Scientist: The target is the HSR domain of mouse Component of Sp100-rs: GSPRMSTEQENTEMHLIECMLKHFKIQKVAISNAIRSTFPFLESLRDREFITGKMYEDLLDSCRSLVPVDKVIYRALEELEKKFDMTVLCKLFNEVNMEKYPDLNLLRRSFECGAK

The starting nanobody, numbered sequentially along its chain, is: EVQLVESGGGLVQPGGSLTLSCAASGFTVSTSVMAWYRQAPGKKRELVAAILINGLTFYMDSVKGRFTISRDNAKNSVYLQMNSLRAEDTAVYYCARLNPRTATALSWGQGTLVTVSS

Predicted complex (target, then binder):
């Protein structure tokens, strides 16, 4: 592989990820309110291994037990937080999700404005 | 061979505007995470703006509202529109291609100098 950049480069890279994660944490409630149904969000997370098959079934069981969808989605977002990288935002704001959950459009704009 | 070539730097007065360009070859910009960094004399290189594969953009706080990152997939190029320039924006600006998972720079350009001075 290529030689590594200096310590300054590494610090800059962590700053970007930390900034994105900070904004994601602040927006979790708003995101959970925008994702008003479990399909296809939860299935996409399972298929991409952001949540396990067991967790996926537990989340669906919560819905069958009448836990509000936004609370179920919030729990799934907590798992995305644990595995956070720059691809999480790409997957959250992908074309399928943006079409299915149009309220995400305002949230995408808040990320594009460079939160905090 | 992967190459990033920046252009558009120069001398500009405070309050002015400048557009930086980054021409990429050896990879496809539209499927890459691209970023602009800058390094002022005696300071650490710092992120200015990034554009993700899906088009989502990020900015450091000091440039938010003044700078805009964009890309032109047909020209395989990335741009940084800089408005309302200030003396503290004086730096060498670098285009970079980032690893989408780690934000590690995979490739750098040679840099283009922007000087904001009266």
């Amino acid at each position: 592989g290529s030689p590594r950049m200096s310590t300054e480069q590494e610090n800059t890279e962590m700053h970007l990820i930390e900034c994105m994660l900070k904004h994601f944490k602040i927006q979790k409630v708003a995101i959970s309110n925008a994702i008003r149904s479990t399909f296809p969000f939860l299935e996409s997370l399972r298929d991409r291994e952001f949540i396990t098959g067991k967790m996926y079934e537990d989340l669906l069981d919560s819905c069958r037990s009448l836990v509000p969808v936004d609370k179920v989605i919030y729990r799934a977002l907590e798992e995305l937080e644990k595995k956070f990288d720059m691809t999480v935002l790409c997957k959250l704001f992908n074309e399928v999700n943006m079409e299915k959950y149009p309220d995400l459009n305002l949230l995408r704009r808040s990320f594009e404005c460079g939160a905090k | 061979e992967v190459q990033l070539v920046e252009s558009g730097g120069g001398l500009v007065q405070p309050g002015g505007s400048l557009t930086l360009s980054c021409a990429a070859s050896g990879f496809t910009v539209s499927t890459s995470v691209m970023a602009w960094y800058r390094q002022a004399p005696g300071k650490k290189r710092e992120l200015v703006a990034a554009i993700l594969i899906n088009g989502l953009t990020f900015y450091m706080d000091s440039v938010k509202g003044r700078f805009t990152i964009s890309r032109d997939n047909a020209k395989n190029s990335v741009y940084l529109q800089m408005n309302s320039l200030r003396a503290e924006d004086t730096a060498v600006y670098y285009c970079a291609r980032l690893n989408p998972r780690t934000a590690t720079a995979l490739s750098w350009g040679q840099g283009t100098l922007v000087t904001v001075s009266s």

All structures and outcomes here are predictions from a model, and real binding may differ.

What does the first step, Thr57Arg+Thr104Arg in the binder, do?

Colleague: Computed binding stays about level. In CDR2, Thr57 hydrogen-bonds to the backbone of target Glu112, whereas Arg57 only grazes that residue. In CDR3, Thr104 rests against target Glu13, while Arg104 hardly reaches target Glu10 and Glu13. The starting design remains the reference, the design each step builds on and is compared with.

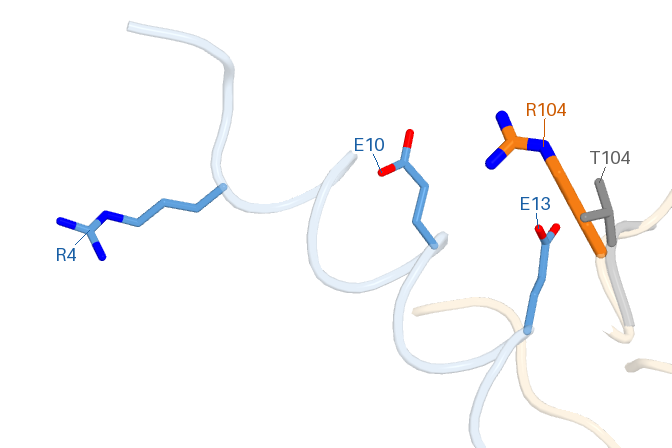
Thr104Arg is shown with the old side chain gray, the new one orange, and target Arg4, Glu10 and Glu13 blue. Here and below, any dashes link polar atoms that lie close in one sampled model; the text follows the consensus of the predictions, so the two can differ.

Scientist: What about Tyr59Phe+Ala103Met?

Colleague: That pair is expected to reduce affinity, so it is dropped. Tyr59 in CDR2 only brushes target Glu112, while Ala103 in CDR3 nestles against target Glu13, Ile17 and Met86. The mutant cannot be placed reliably on the target. Methionine may be too long for alanine's space, but this step cannot separate the two mutations.

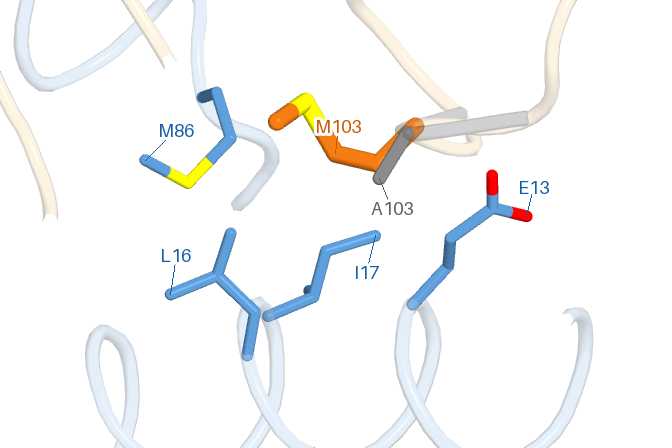
Ala103Met is shown with target Glu13, Leu16, Ile17 and Met86.

Scientist: And Leu52Phe, in CDR2?

Colleague: Predicted affinity hardly moves. Leu52 lies against target Met20 and Cys90, and the phenylalanine ring keeps both and adds Met86. The binder shifts, however, and its Ala103 loses target Ile17. This hydrophobic patch seems to accept either side chain, with gains and losses perhaps cancelling. Leucine stays.

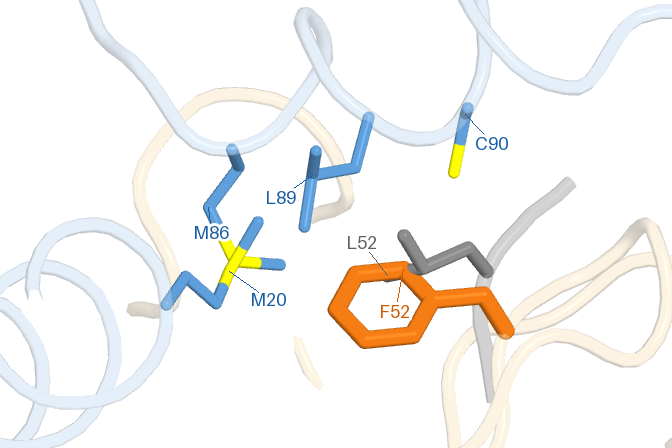
Leu52Phe is shown with target Met20, Met86, Leu89 and Cys90.

Scientist: How does Arg101Asn in CDR3 fare?

Colleague: Computed binding is essentially unchanged. Arg101 leans on target Asp85, whereas Asn101 makes a backbone-to-backbone hydrogen bond with target Met86. Binder Val33 loses its own contact with that methionine, so this looks like an even trade. The reference stands.

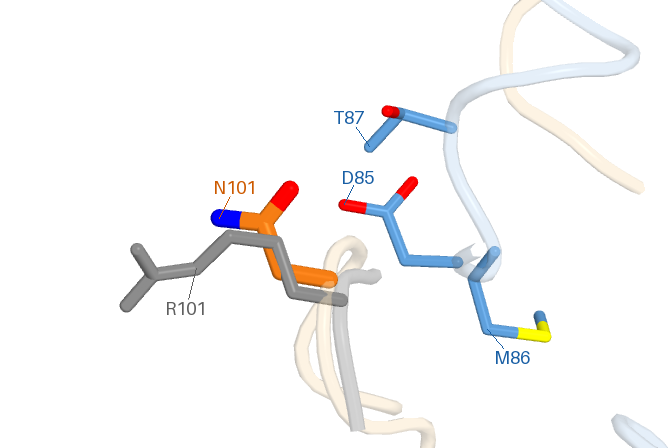
Arg101Asn appears beside target Asp85, Met86 and Thr87.

Scientist: What happens with Thr104Gly?

Colleague: Computed binding probably goes down. Threonine sits against target Glu13, but glycine, lacking a side chain, only skims target Met5 and Glu13. The neighboring binder Ala103 also loses target Ile17. Less contact and a floppier loop could explain it, and the mutation is not kept.

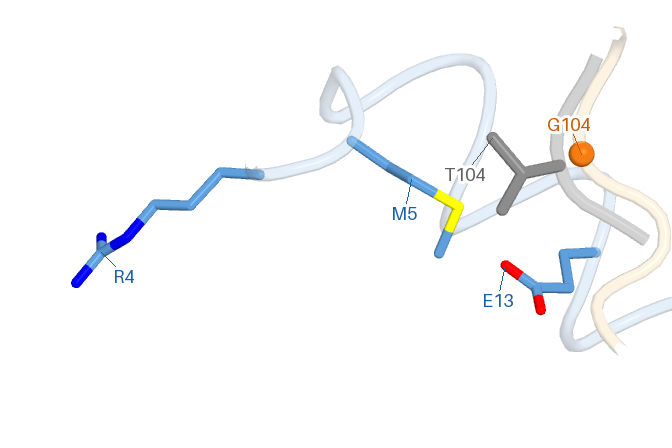
Thr104Gly is shown with target Arg4, Met5 and Glu13.

Scientist: And Arg101His+Thr104Arg?

Colleague: Together they are expected to enhance affinity, and this becomes the reference. Where Arg101 simply touched target Asp85, His101 hydrogen-bonds to it and also contacts Thr87. Arg104 keeps threonine's contact with target Glu13 and adds a salt bridge, its positive charge complementing the acidic helix. Binder Pro100 also gains a backbone-to-backbone hydrogen bond with target Met86. CDR3 appears better anchored at two places, though this step alone cannot divide the credit.

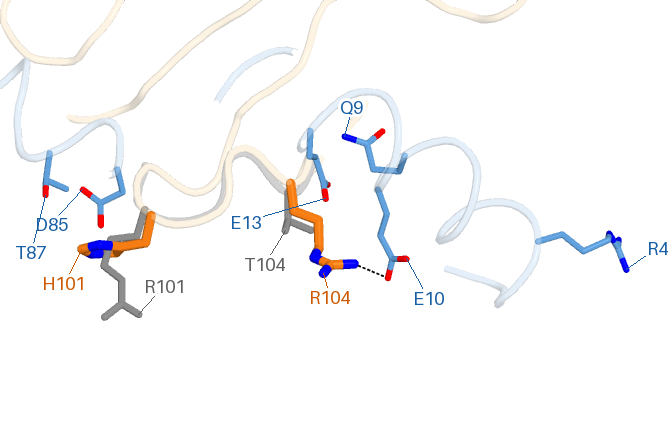
Arg101His+Thr104Arg is shown with target Glu10, Glu13, Asp85 and Thr87.

Scientist: What does Ile53Pro do in CDR2?

Colleague: Computed binding goes up, and the proline is carried forward. Ile53 scarcely meets target Cys90, while Pro53 settles against it. Proline's ring restricts the backbone, so it may also hold the loop in a shape that suits this target helix.

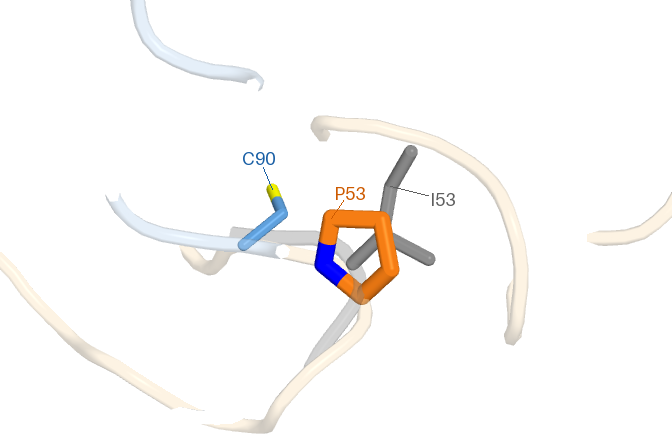
Ile53Pro appears beside target Cys90.

Scientist: How about His101Ser?

Colleague: It is expected to reduce affinity. Serine still hydrogen-bonds to target Asp85, but lacks the ring's close fit against Asp85 and Thr87. That suggests the hydrogen bond alone is not enough, and that the side chain's shape matters too. Histidine stays.

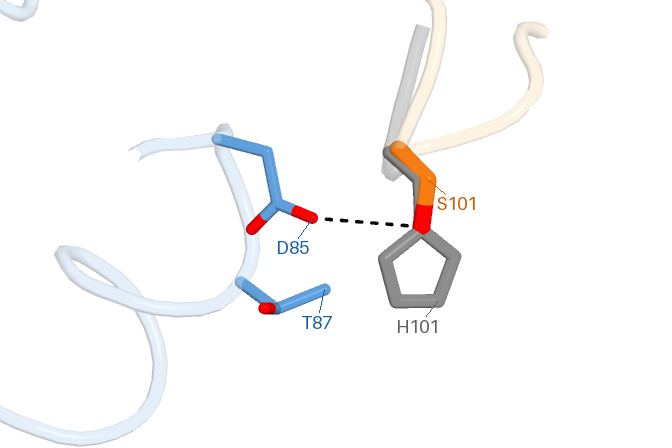
His101Ser is shown with target Asp85 and Thr87.

Scientist: What comes of Asn99Arg+Arg104Glu, both in CDR3?

Colleague: Computed binding goes down, so neither is kept. Binder residue 99 only grazes target Met86 either way. Glu104, like Arg104 in the current reference, touches target Glu13 and hydrogen-bonds to it through its own backbone. These local contacts don't explain the drop. Placing an acid beside an acidic helix may be costly, but Arg99 could also contribute.

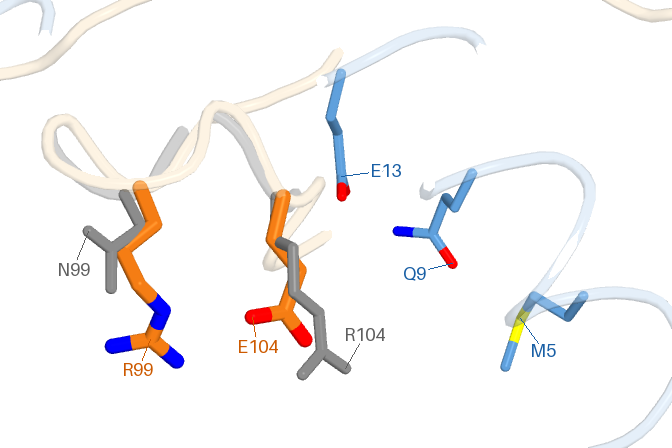
Asn99Arg+Arg104Glu is shown with target Met5, Gln9 and Glu13.

Scientist: And His101Arg+Arg104Glu?

Colleague: This pair also lowers computed binding, leaving the reference as it is. Arg101 touches target Asp85 but gives up histidine's hydrogen bond and its contact with Thr87. Glu104 retains the backbone hydrogen bond to target Glu13, yet brings a negative charge close to that glutamate. Both the poorer fit and the repulsion are plausible causes.

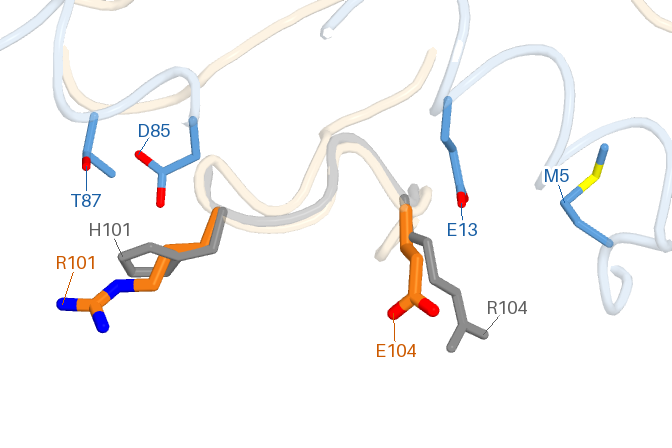
His101Arg+Arg104Glu appears with target Met5, Glu13, Asp85 and Thr87.

Scientist: What is the effect of Ala103Tyr?

Colleague: Computed binding falls sharply. Alanine's methyl group fits against target Glu13 and Ile17, and with tyrosine the model finds no dependable arrangement of the complex. Taken with the earlier pair containing methionine here, this suggests there is little room between the loop and the helix. Alanine is retained.

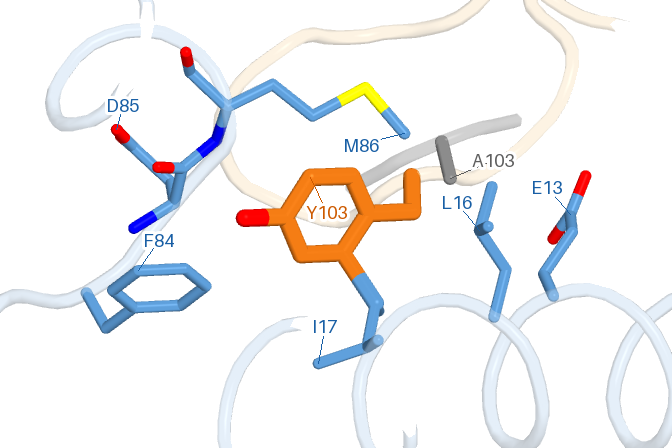
Ala103Tyr is shown with target Glu13, Leu16, Ile17, Phe84, Asp85 and Met86.

Scientist: What about Asn54Phe, in CDR2?

Colleague: Expected affinity is about the same. Asn54 hydrogen-bonds to the backbone of target Leu89 and Phe93. Phenylalanine cannot make those bonds, but spreads over target Phe93, Asn94 and Glu95, and its backbone still bonds to target Arg108. Broader surface contact seems to compensate for the lost polar bonds. The reference keeps asparagine.

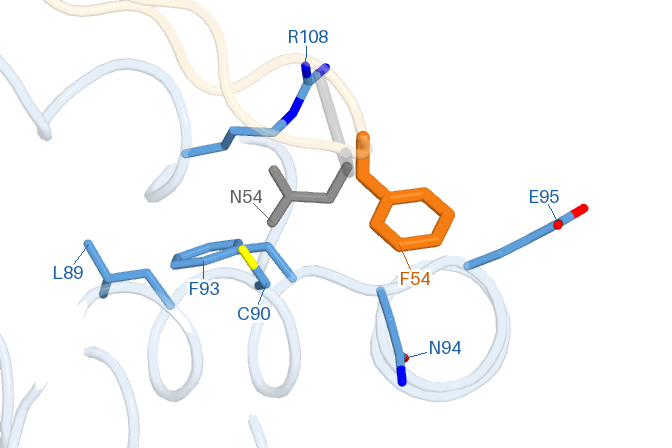
Asn54Phe is shown with target Leu89, Cys90, Phe93, Asn94, Glu95 and Arg108.

Scientist: How does Leu98Ile in CDR3 turn out?

Colleague: Computed binding holds roughly steady. Leu98 only brushes target Leu16 and Met86, and isoleucine sits more snugly against both. Losses elsewhere may offset this, as binder Leu56 slips from target Arg108 and binder His101 no longer presses on target Asp85. The mutation is not adopted.

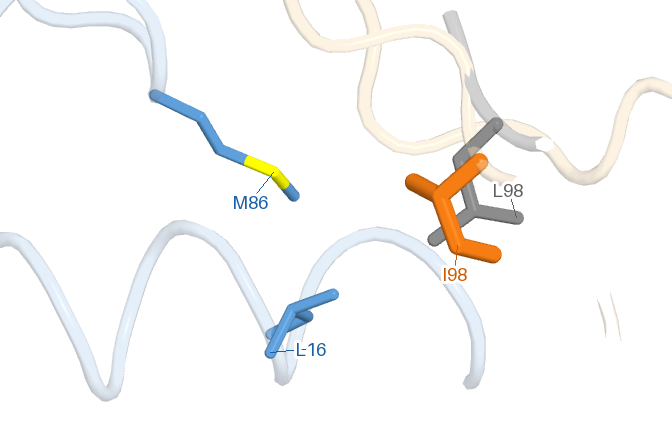
Leu98Ile appears beside target Leu16 and Met86.

Scientist: And Leu98Tyr?

Colleague: It is expected to reduce affinity greatly, so leucine stays. Tyrosine makes fuller contact than leucine, reaching target Glu13, Leu16 and Met86, but the binder moves on the target. Its Pro100 loses both the backbone hydrogen bond to target Met86 and the contact with Thr87. The large ring probably pries that part of CDR3 away.

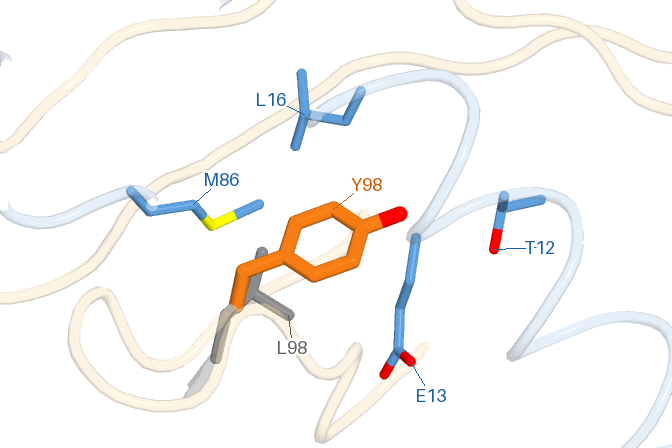
Leu98Tyr is shown with target Thr12, Glu13, Leu16 and Met86.

Scientist: What does His101Arg do by itself?

Colleague: Computed binding goes down, and histidine is retained. Arginine forms a salt bridge with target Asp85, but histidine's fit against Asp85 and Thr87 is gone, and binder Pro100 also loses target Thr87. This reversal isolates position 101 and shows that histidine contributes in its own right. Its compact ring apparently suits the site better than a long, charged chain.

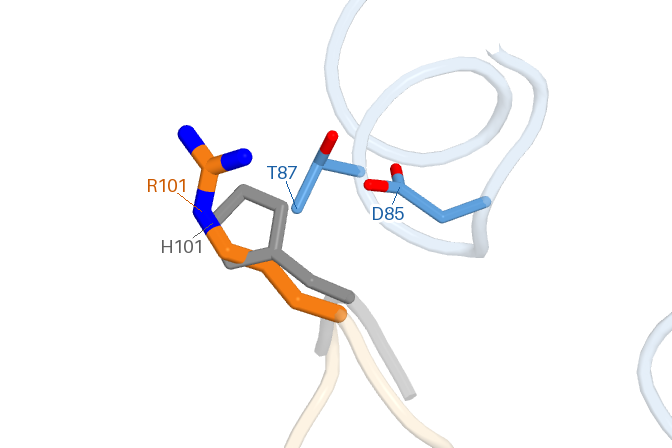
His101Arg is shown with target Asp85 and Thr87.

Scientist: What about Ser32Asn, in CDR1?

Colleague: Computed binding goes up slightly, making this the reference. Neither side chain has a stable contact with the target. Elsewhere, binder Arg45 gains a hydrogen bond from its backbone to target Thr12, binder Asn54 bonds to the backbone of target Cys90, and binder Leu98 settles on target Met86. The effect is presumably indirect, and the contacts don't show how it arises.

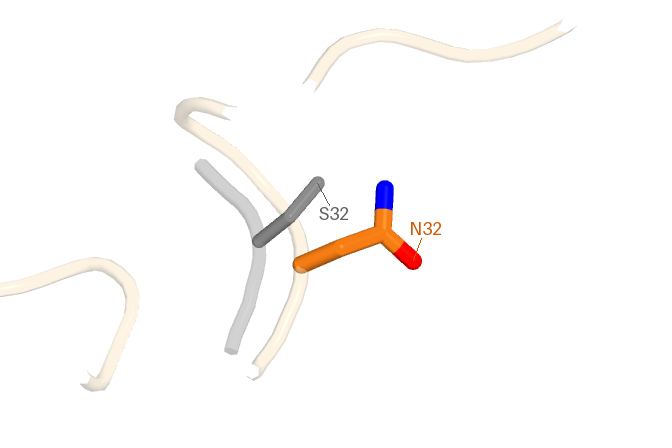
Ser32Asn is shown with no target residue near enough to draw.

Scientist: Which design is best overall?

Colleague: The one carrying Ser32Asn+Ile53Pro+Arg101His+Thr104Arg. Its computed binding is far above that of the start, with moderate confidence in the predicted interface. Its sequence is: EVQLVESGGGLVQPGGSLTLSCAASGFTVSTNVMAWYRQAPGKKRELVAAILPNGLTFYMDSVKGRFTISRDNAKNSVYLQMNSLRAEDTAVYYCARLNPHTARALSWGQGTLVTVSS

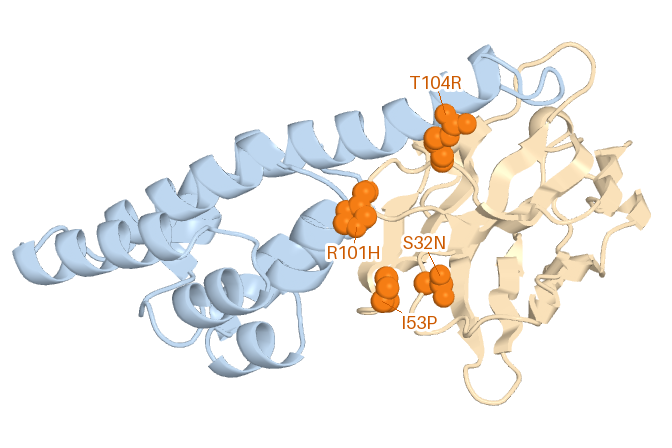
The whole final complex is shown with the target pale blue, the binder pale orange, and side chains that differ from the start as orange spheres.

Scientist: So what does this target want from a binder?

Colleague: The predictions favor a CDR3 that spans two patches. At one, binder His101 fits against and hydrogen-bonds to target Asp85, while binder Pro100 pairs its backbone with target Met86. At the other, the binder's small Ala103 tucks against target Glu13 and Ile17, and its Arg104 meets target Glu10 and Glu13, with the final salt bridge going to Glu10. Positive charge looks suitable there, though no step isolates its benefit.

In CDR2, they favor proline at 53 and a hydrophobic residue at 52, both against target Cys90. Position 54 accepts either asparagine's hydrogen bonds or an aromatic ring. Binder Leu56 and Phe58, never varied, cover a largely hydrophobic surface including target Leu16, Met20, Leu89 and Phe111. Asparagine at binder position 32 adds a little without direct contact.

The predictions argue against bulk at binder position 103, tyrosine in place of leucine or isoleucine at 98, and serine or arginine in place of His101. With less certainty, they also disfavor glycine or an acid at 104.